# Mutating a minibinder against a Bacillales DUF3219 protein

The target is a DUF3219 domain-containing protein from Bacillales.

Target sequence: MATHIYLDNTPIQVVQYKQESVDGLQKVSIDFEVTSEMYHDTAVLLYQGAFHVRVPEDDIAFYGTIVRYSTSLTNLYEQNQTALYSLELKEGDPNEA

Starting minibinder: SFNNFSSDEIDLFELQQLVRRLKKQGFSKEEIIKEVKEEFGDYDDEILEEYTEHFLYILEKFQ

Predicted complex (target, then binder):
């Protein structure tokens, strides 16, 4: 199981990782922890929506877009909280069918 | 499993898209929060308000 991925140049340490090929295109699904201190920067990063995705441990690289992300129900705006984010990325532009 | 976490999670991608669309249409913060609460009615108001306000802040920062 990969332990880190990169969204552009931002490393993300993953708690869970799944890669699959769907119709010849890459799909990467991750879970990662977000603390209260990381909350704003994580939201800014994910608002970008599209990335050069790299998984060096598996020699995977592709241009991908966010098709889904969700968070566990934790109030990260309070101090000393940790939530689990789930993120799904698919190879390609979100405007492609 | 990713599916198990999805049952106890909130879809922030959908929430972000709703907030962005309503802001572009000229809705006020209070109106956007109301629409988010209606669409995501199964979640606590406090959590929905926080995420909505945070997305609005980010949207203004990148505009």
């Amino acid at each position: 199981m990969a332990t880190h991925i990169y969204l552009d140049n931002t490393p993300i340490q993953v708690v869970q990782y799944k890669q699959e090929s769907v119709d010849g295109l890459q799909k990467v699904s991750i879970d990662f922890e977000v603390t209260s201190e990381m909350y704003h920067d994580t939201a800014v990063l994910l608002y970008q929506g599209a990335f050069h995705v790299r998984v060096p441990e598996d020699d995977i690289a592709f241009y991908g877009t966010i098709v889904r992300y969700s968070t566990s129900l934790t109030n990260l705006y309070e101090q000393n909280q940790t939530a689990l984010y789930s993120l799904e990325l698919k190879e390609g532009d979100p405007n492609e069918a | 499993s990713f599916n198990n976490f999805s049952s106890d999670e909130i879809d922030l991608f959908e929430l972000q898209q709703l907030v962005r669309r309503l802001k572009k249409q000229g809705f006020s913060k209070e109106e956007i929060i109301k629409e988010v609460k209606e669409e995501f009615g199964d979640y606590d108001d406090e959590i929905l308000e926080e995420y909505t306000e945070h997305f609005l802040y980010i949207l203004e920062k990148f505009q």

All structures and binding effects described here come from computational prediction, not from measurement.

## The binder's loop and first helix

The first variant combines E9F and I58L, and it ranks lower than the starting design. In that design, the binder's loop residue Glu9 hydrogen-bonds to target Ser70 and lies against Ser70 and Thr71, while Ile58, in its third helix, rests on target Ala43, Val44 and Tyr47. A phenylalanine side chain cannot form that hydrogen bond, but the variant has no reliable modelled position on the target, so neither mutation can be singled out.

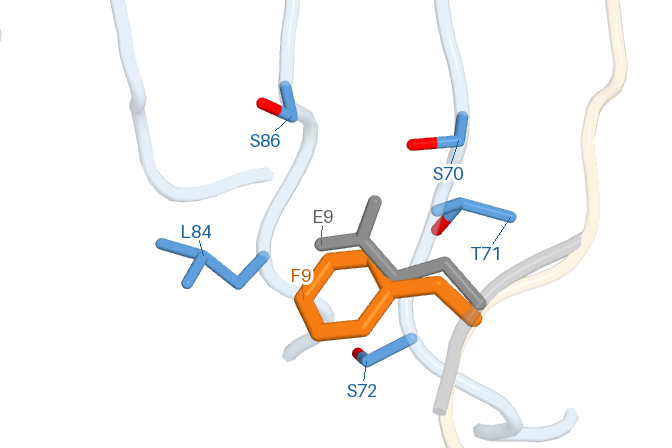
E9F, with the old side chain in gray, the new one in orange, and target residues including Ser70, Thr71 and Leu84 in blue. Dashes in these pictures mark polar contacts in a single prediction; the text goes by what most predictions agree on, which may be fewer bonds.

Pairing D8G with E9F brings a large predicted loss. Binder Asp8 only grazes target Thr71, Ser72 and Leu73, so it has little direct contact to give up. Glycine may loosen the loop just as the neighboring position loses its polar group, although the complex is too uncertain to show this.

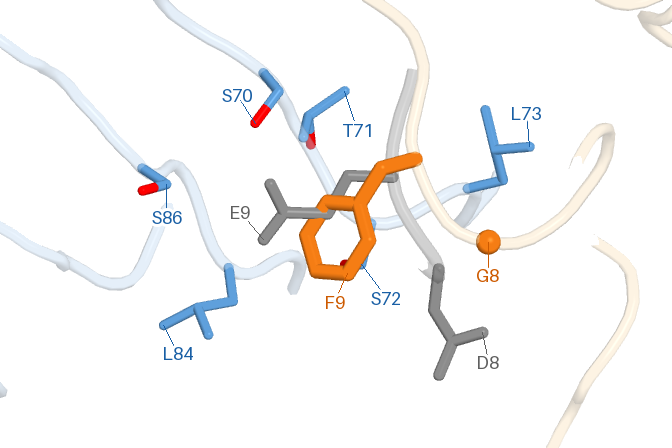
D8G and E9F beside target Ser70, Thr71, Ser72 and Leu73.

With L12V and F13K, the binder is predicted to bind much worse. Leu12 and Phe13, in its first helix, both form main-chain hydrogen bonds with target Tyr69. The leucine also sits against target Tyr69, Thr71 and Tyr85, and the phenylalanine covers the target strand from Ile66 to Tyr69. No dependable pose emerges for the variant, but shortening one side chain and putting a charge on the other plausibly weakens this nonpolar cover.

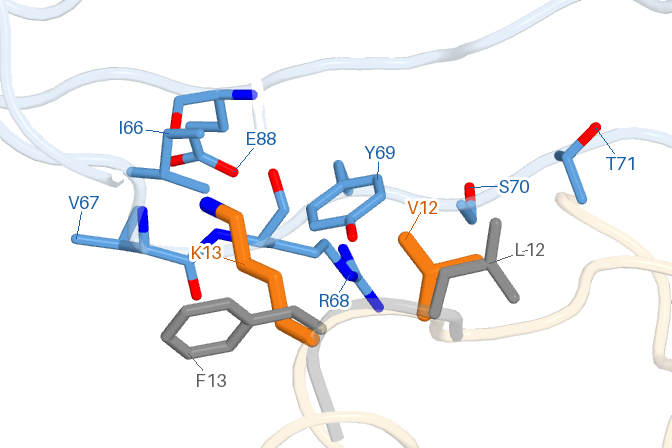
L12V and F13K, laid onto the earlier design's pose, along target Ile66 to Thr71.

E9N together with F62R is predicted to be strongly deleterious. Asparagine has less reach than the glutamate that bonds to target Ser70, and arginine replaces a third-helix ring that leans on target Val44 and Tyr47. Either change could be costly, and the new contacts cannot be read with any confidence.

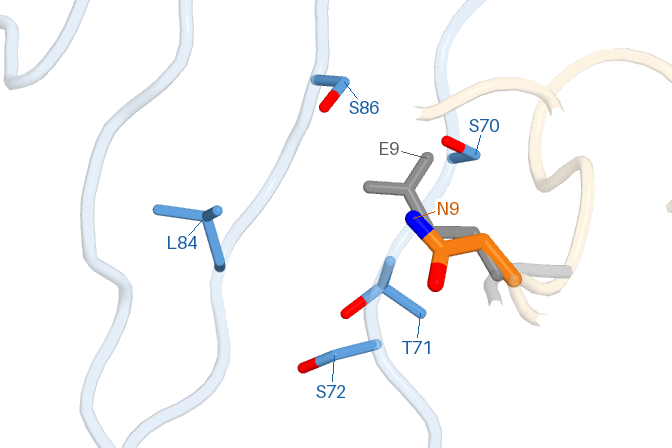
E9N near target Ser70, Thr71 and Ser72.

The variant carrying D8G and F55D ranks lower than the start. Binder Gly8 gains a main-chain hydrogen bond with target Leu73, but Asp55 loses the phenylalanine's faint contact with target Tyr69, and binder Glu50 no longer bonds to target Tyr39. Since Phe55 hardly meets the target, its ring may serve mainly to support the binder's own fold, a job poorly suited to aspartate.

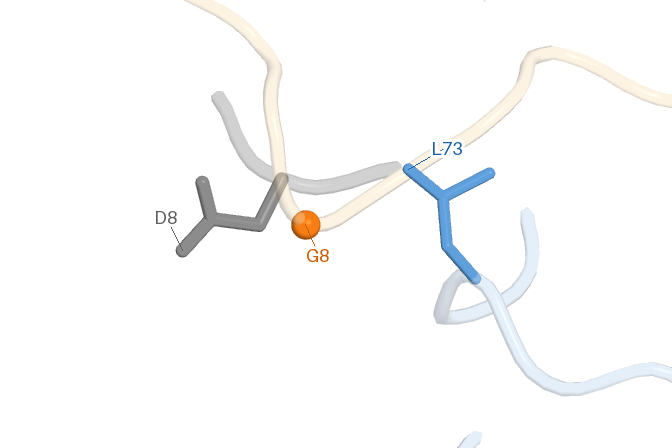
D8G next to target Leu73.

Combining I10Q with Q16M gives a large predicted loss. In the binder's loop, Ile10 pairs its backbone with target Thr71 and lays its side chain on Leu73, while binder Gln16 hydrogen-bonds to target Tyr69. The mutations make a nonpolar contact polar and a hydrogen-bonding side chain nonpolar. That mismatch is a possible cause, though the variant cannot be placed reliably.

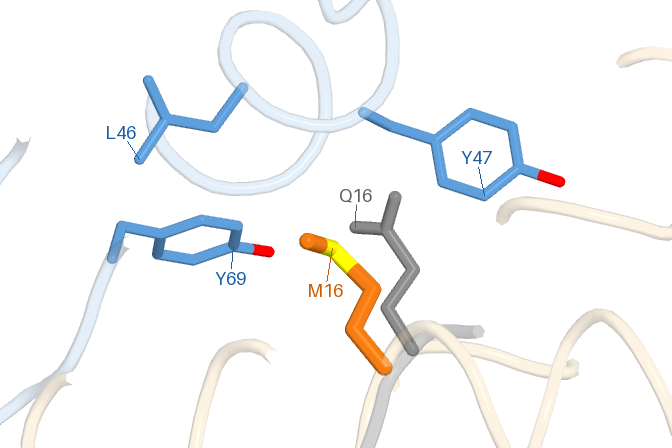
Q16M, superimposed on the earlier design's pose, with target Leu46, Tyr47 and Tyr69.

## Around target Tyr39

L12R and Y51D together are predicted to be damaging. Binder Arg12 keeps the backbone bond to target Tyr69 and still touches Tyr69 and Thr71, but it loses the leucine's contact with target Tyr85. In the binder's third helix, Asp51 trades ring packing against target Tyr39 for hydrogen bonds to Tyr39 and Tyr77. The bonds from binder Gln16 to target Tyr69 and from binder Glu50 to target Tyr39 also disappear, and the new polar contacts apparently fail to make up the difference.

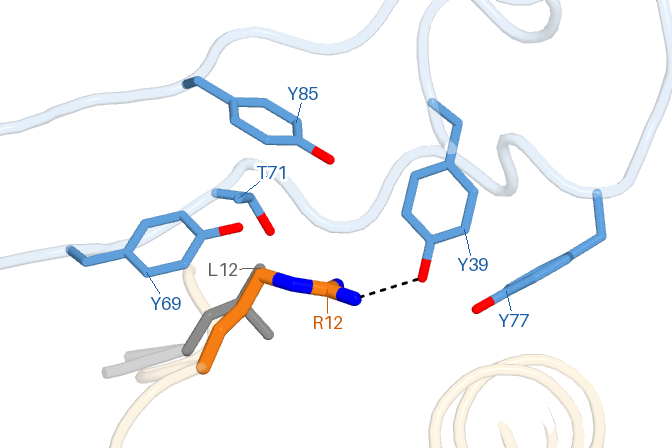
L12R among target Tyr69, Thr71 and Tyr85.

H54T and Q63G together are predicted to be beneficial. Binder His54, in the third helix, touches and hydrogen-bonds to both Tyr39 and His40 of the target, whereas the smaller threonine keeps only the Tyr39 interactions. At the binder's end, Gly63 brushes target Tyr47, where glutamine has no lasting contact. Binder Ile47 also comes to rest on target Asn75, and binder Tyr51 gains a hydrogen bond to target Tyr85. A smaller residue at 54 may let the helix settle differently, but the two mutations cannot be separated. Both are carried forward in the best design so far.

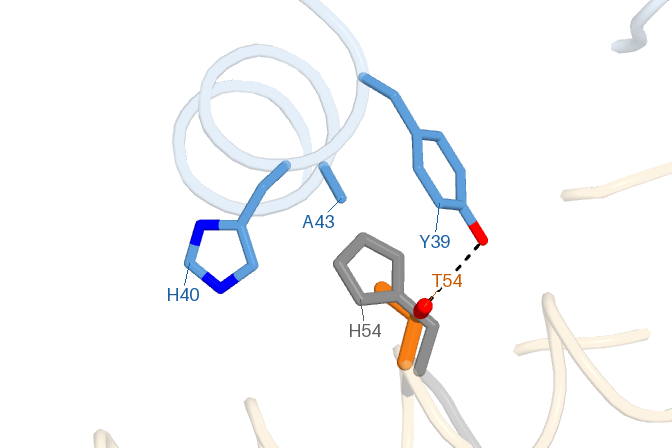
H54T facing target Tyr39, His40 and Ala43.

## Along target Ser70 to Asn75

On this new background, E9F with F62Y is predicted to bind worse. Binder Phe9 spreads over target Ser70, Thr71, Ser72 and Leu84 but gives up the glutamate's hydrogen bond to Ser70. Binder Tyr62 meets target Val44 and Tyr47 just as phenylalanine does. The lost bond is the more visible cost, suggesting that wider contact need not replace a polar one, though the added hydroxyl at 62 may also matter.

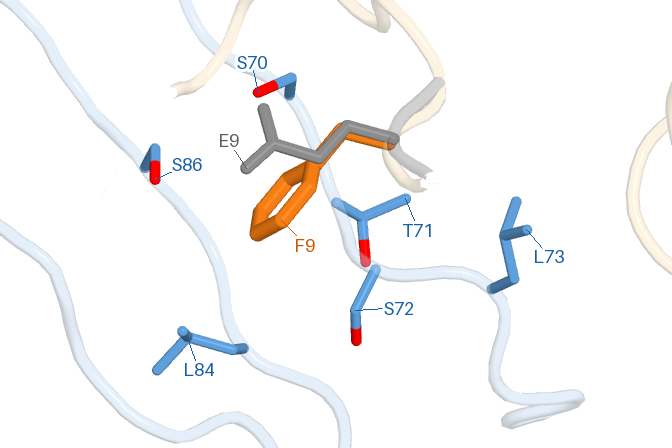
E9F with target Ser70, Thr71, Ser72 and Leu84.

A variant with E9Y and I47S ranks far lower than the best design so far. Binder Tyr9 lies along target Ser70 to Ser72, again without the bond to Ser70. In the third helix, Ser47 hydrogen-bonds to target Asn75 in place of the isoleucine's packing against Leu73 and Asn75, and binder Tyr51 loses its bond to target Tyr85. New contacts from binder Asp8 to target Leu73 and from binder Arg20 to target Tyr47 seem insufficient to offset these losses.

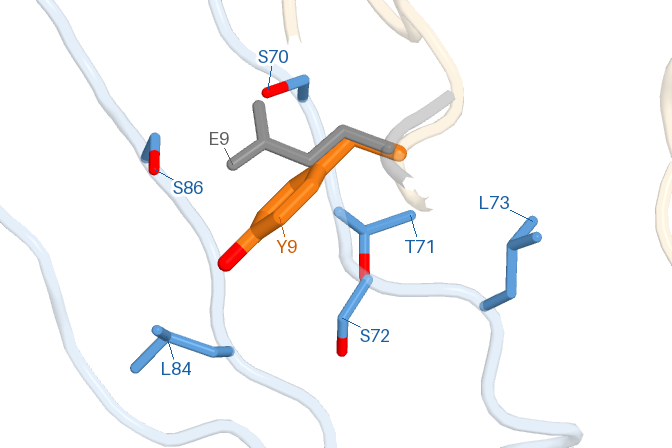
E9Y beside target Ser70 to Leu73.

## The patch at target Ala43, Val44 and Tyr47

Introducing I58L and L59V yields a large predicted gain. Both third-helix positions keep their partners: Leu58 rests on target Ala43, Val44 and Tyr47, and Val59 on Tyr47. The one addition is that binder Gln16 now also lies against target Tyr47. So small a change in contacts does not explain the size of the effect, although differently branched nonpolar side chains may fit this target helix more snugly. I58L also appears in the lower-ranking first variant, with another partner and background, so the credit stays with the pair. Both mutations join the best design so far.

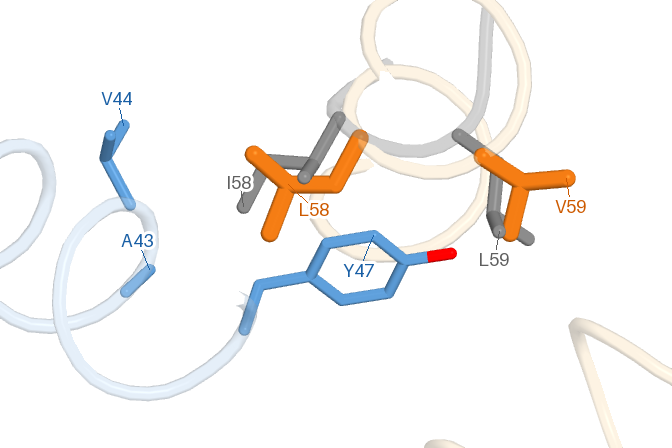
I58L and L59V against target Ala43, Val44 and Tyr47.

## The target strand and the neighboring helix

D11I with L12R is predicted to be severely damaging. The binder's loop residue Asp11 makes only glancing contact with target Tyr69 and Ser70, whereas Leu12 nestles among target Tyr69, Ser70, Thr71 and Tyr85. The variant gives no trustworthy pose. Both variants containing Arg12 rank lower, which is consistent with a long, charged side chain fitting poorly here, but each carries a second mutation.

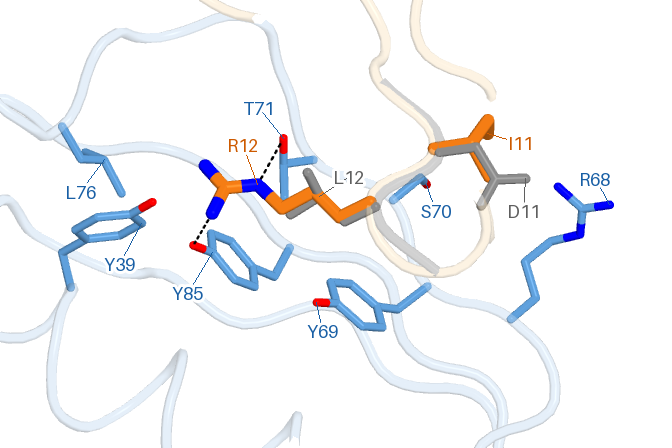
D11I and L12R near target Tyr69, Ser70, Thr71 and Tyr85.

A large predicted loss follows from Y51F and L58D. Binder Phe51 still lies against target Tyr39 and Thr71 but lacks the hydroxyl to bond with Tyr85. Binder Asp58 retains target Tyr47 and lets go of Ala43 and Val44. Binder Ile47 and Glu50 also lose their packing against target Asn75 and Tyr77, respectively, while binder Arg20 picks up target Tyr47. A carboxylate gets little in return for shedding water beside a nonpolar patch, so this and the missing hydroxyl may both contribute.

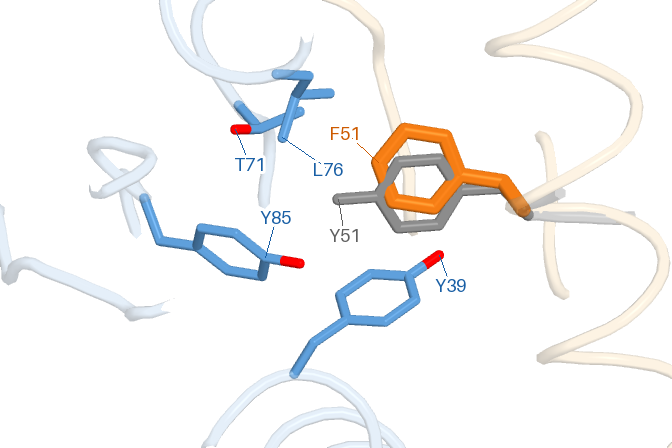
Y51F among target Tyr39, Thr71, Leu76 and Tyr85.

The I10L and F13N variant is predicted to bind far worse. Both binder positions keep their main-chain hydrogen bonds, to target Thr71 and Tyr69 respectively. However, Leu10 no longer reaches target Leu73, and Asn13 touches only Tyr69, leaving target Ile66, Val67 and Arg68 behind. Binder Phe2 gains contact with target Gln16, Tyr17 and Lys18 without rescuing the design. Backbone pairing along this strand appears to need side-chain packing to go with it.

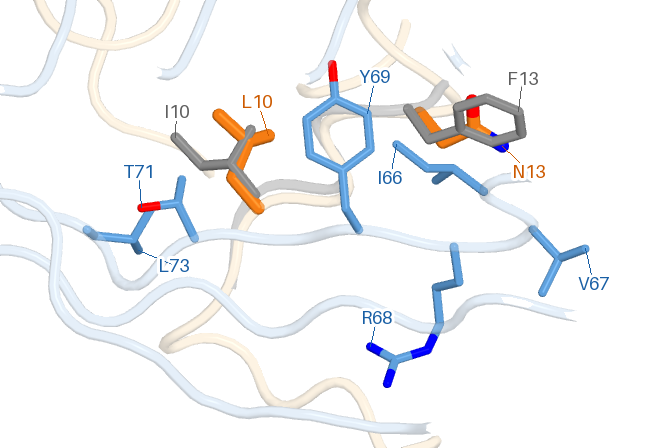
I10L and F13N along target Ile66 to Tyr69, Thr71 and Leu73.

## The binder's third helix and its surroundings

With E50D and L58M, the design ranks lower. Binder Glu50 lies against target Tyr39 and Tyr77, while aspartate, one carbon shorter, only skims Tyr39. Binder Met58 keeps the leucine's partners, target Ala43, Val44 and Tyr47, and binder Leu12 loses contact with target Ser70. Reduced reach at 50 is a plausible cause, but the more flexible methionine could carry a cost too.

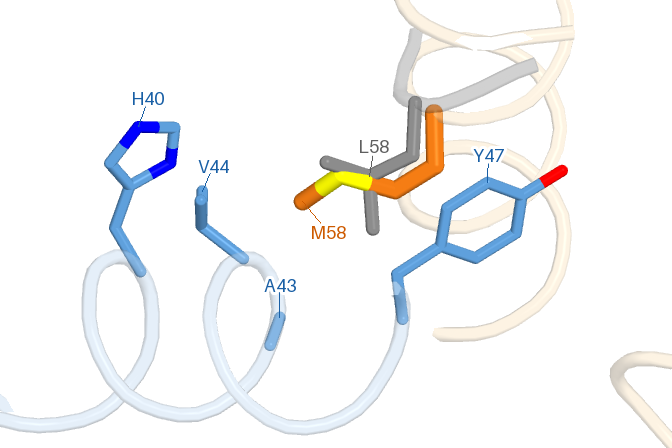
L58M facing target His40, Ala43, Val44 and Tyr47.

The combination of E46S and F62L is predicted to be neutral. Binder Ser46 forms a hydrogen bond to target Asn75, which the glutamate scarcely contacts, while binder Leu62 keeps target Tyr47 and loses Val44. Binder Glu50 exchanges its packing against target Tyr39 for a hydrogen bond involving the backbone. These changes may cancel, or each may matter little. Neither mutation is carried forward.

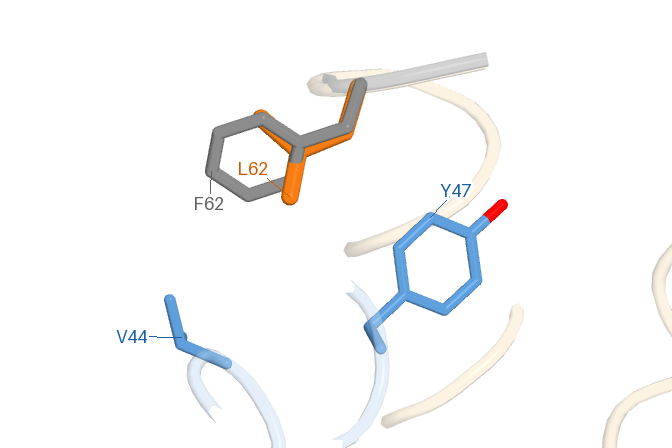
F62L beside target Val44 and Tyr47.

L12T paired with I47D is predicted to be deleterious. Binder Thr12 preserves the backbone bond to target Tyr69 and adds hydrogen bonds to Thr71, but no longer touches target Ser70 or Tyr85. Binder Asp47 all but leaves target Asn75. Binder Glu50 and Tyr51 both lose their packing against target Tyr39, although new hydrogen bonds link binder Tyr51 to target Thr71 and binder Arg20 to target Tyr47. Polar contacts seem a poor exchange for the close fit of the two aliphatic side chains.

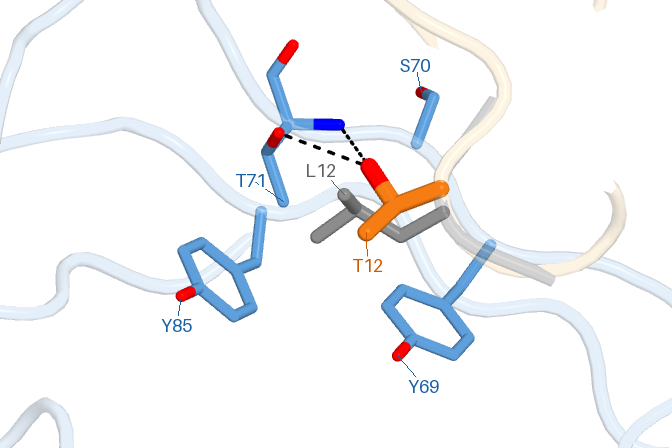
L12T with target Tyr69, Ser70, Thr71 and Tyr85.

Making T54D and F55M results in a predicted loss. Binder Asp54 touches and hydrogen-bonds to target Tyr77 as well as the threonine's partner, Tyr39, and binder Met55 reaches target Tyr47 where phenylalanine only grazes Tyr69. Further hydrogen bonds form elsewhere, yet binder Tyr51 loses its bond to target Tyr85, and binder Leu12 and Glu50 lose packing against target Ser70 and Tyr39, respectively. The helix may shift to make its new contacts at the expense of better ones.

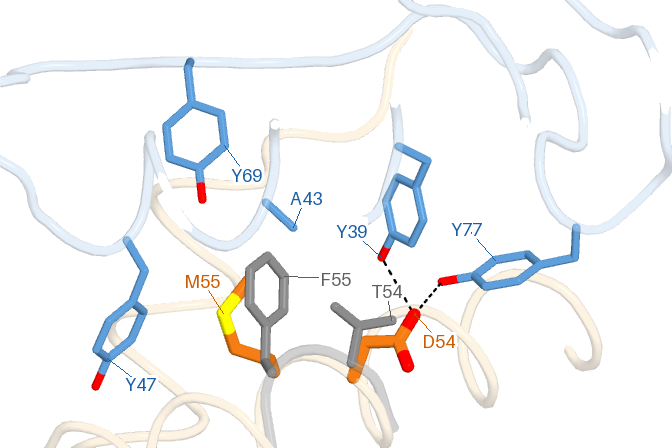
T54D and F55M near target Tyr39, Tyr47, Tyr69 and Tyr77.

The variant with T54R and L58S ranks far lower. A bulky, charged arginine replaces the compact threonine bonded to target Tyr39, and a small, polar serine replaces the leucine covering target Ala43, Val44 and Tyr47. Crowding at one site and lost packing at the other are reasonable guesses, but the modelled complex is too uncertain to confirm either.

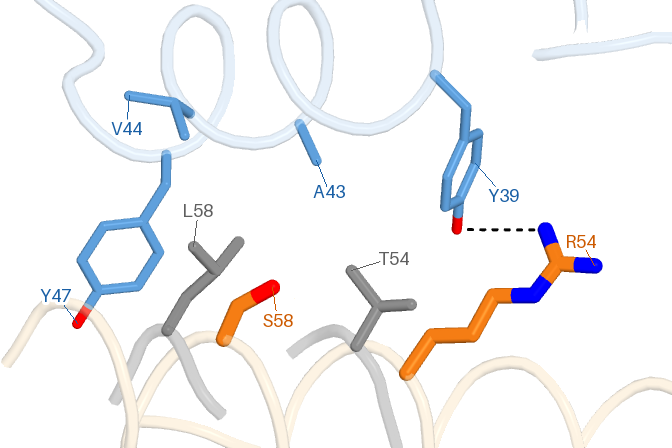
T54R and L58S with target Tyr39, Ala43, Val44 and Tyr47.

## The whole interface

The best design overall carries H54T, I58L, L59V and Q63G. It is predicted to bind far better than the starting design, and its interface is modelled with confidence.

Final minibinder: SFNNFSSDEIDLFELQQLVRRLKKQGFSKEEIIKEVKEEFGDYDDEILEEYTETFLYLVEKFG

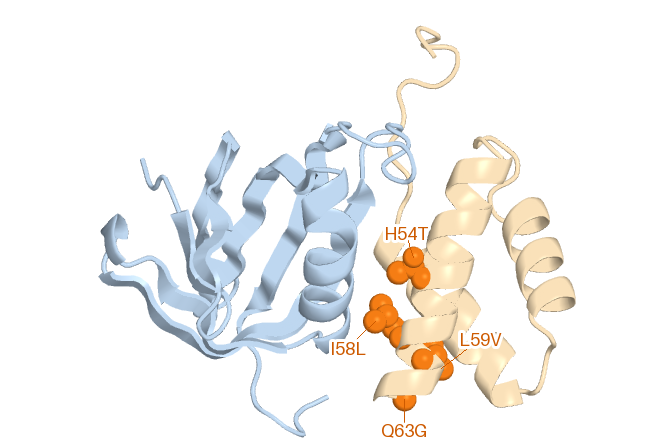
The final complex, with the target in pale blue, the binder in pale orange and the side chains that differ from the start as orange spheres.

The predictions favor a binder that holds both the target strand around Tyr69 and the target helix from Tyr39 to Tyr47. Because every variant changes two residues, preferences at single positions remain inferences. Along the strand, binder positions 10, 12 and 13 supply main-chain hydrogen bonds, and the favored side chains are nonpolar: isoleucine on target Leu73, leucine reaching target Tyr85, and phenylalanine across target Ile66 to Tyr69. Binder Glu9 and Gln16 flank them with hydrogen bonds to target Ser70 and Tyr69.

On the binder's third helix, the predictions favor Leu58 and Val59 against the target's Ala43, Val44 and Tyr47 patch, with a nonpolar residue at 62, where leucine is tolerated alongside E46S. Compact Thr54 bonds to target Tyr39, and the backbone of Gly63 bonds to target Tyr47 in the final model. Binder Tyr51 offers a ring to target Tyr39 and a hydroxyl to Tyr85, binder Glu50 has the length to span target Tyr39 and Tyr77, and binder Ile47 rests on target Asn75.

The predictions disfavor aromatic rings at binder position 9, and charged or small polar residues in place of the packing side chains at 12, 13, 47, 51 and 58. Extra hydrogen bonds appear in several lower-ranking variants, so this target is expected to reward a binder that keeps its nonpolar packing over one that trades it for more polar contacts.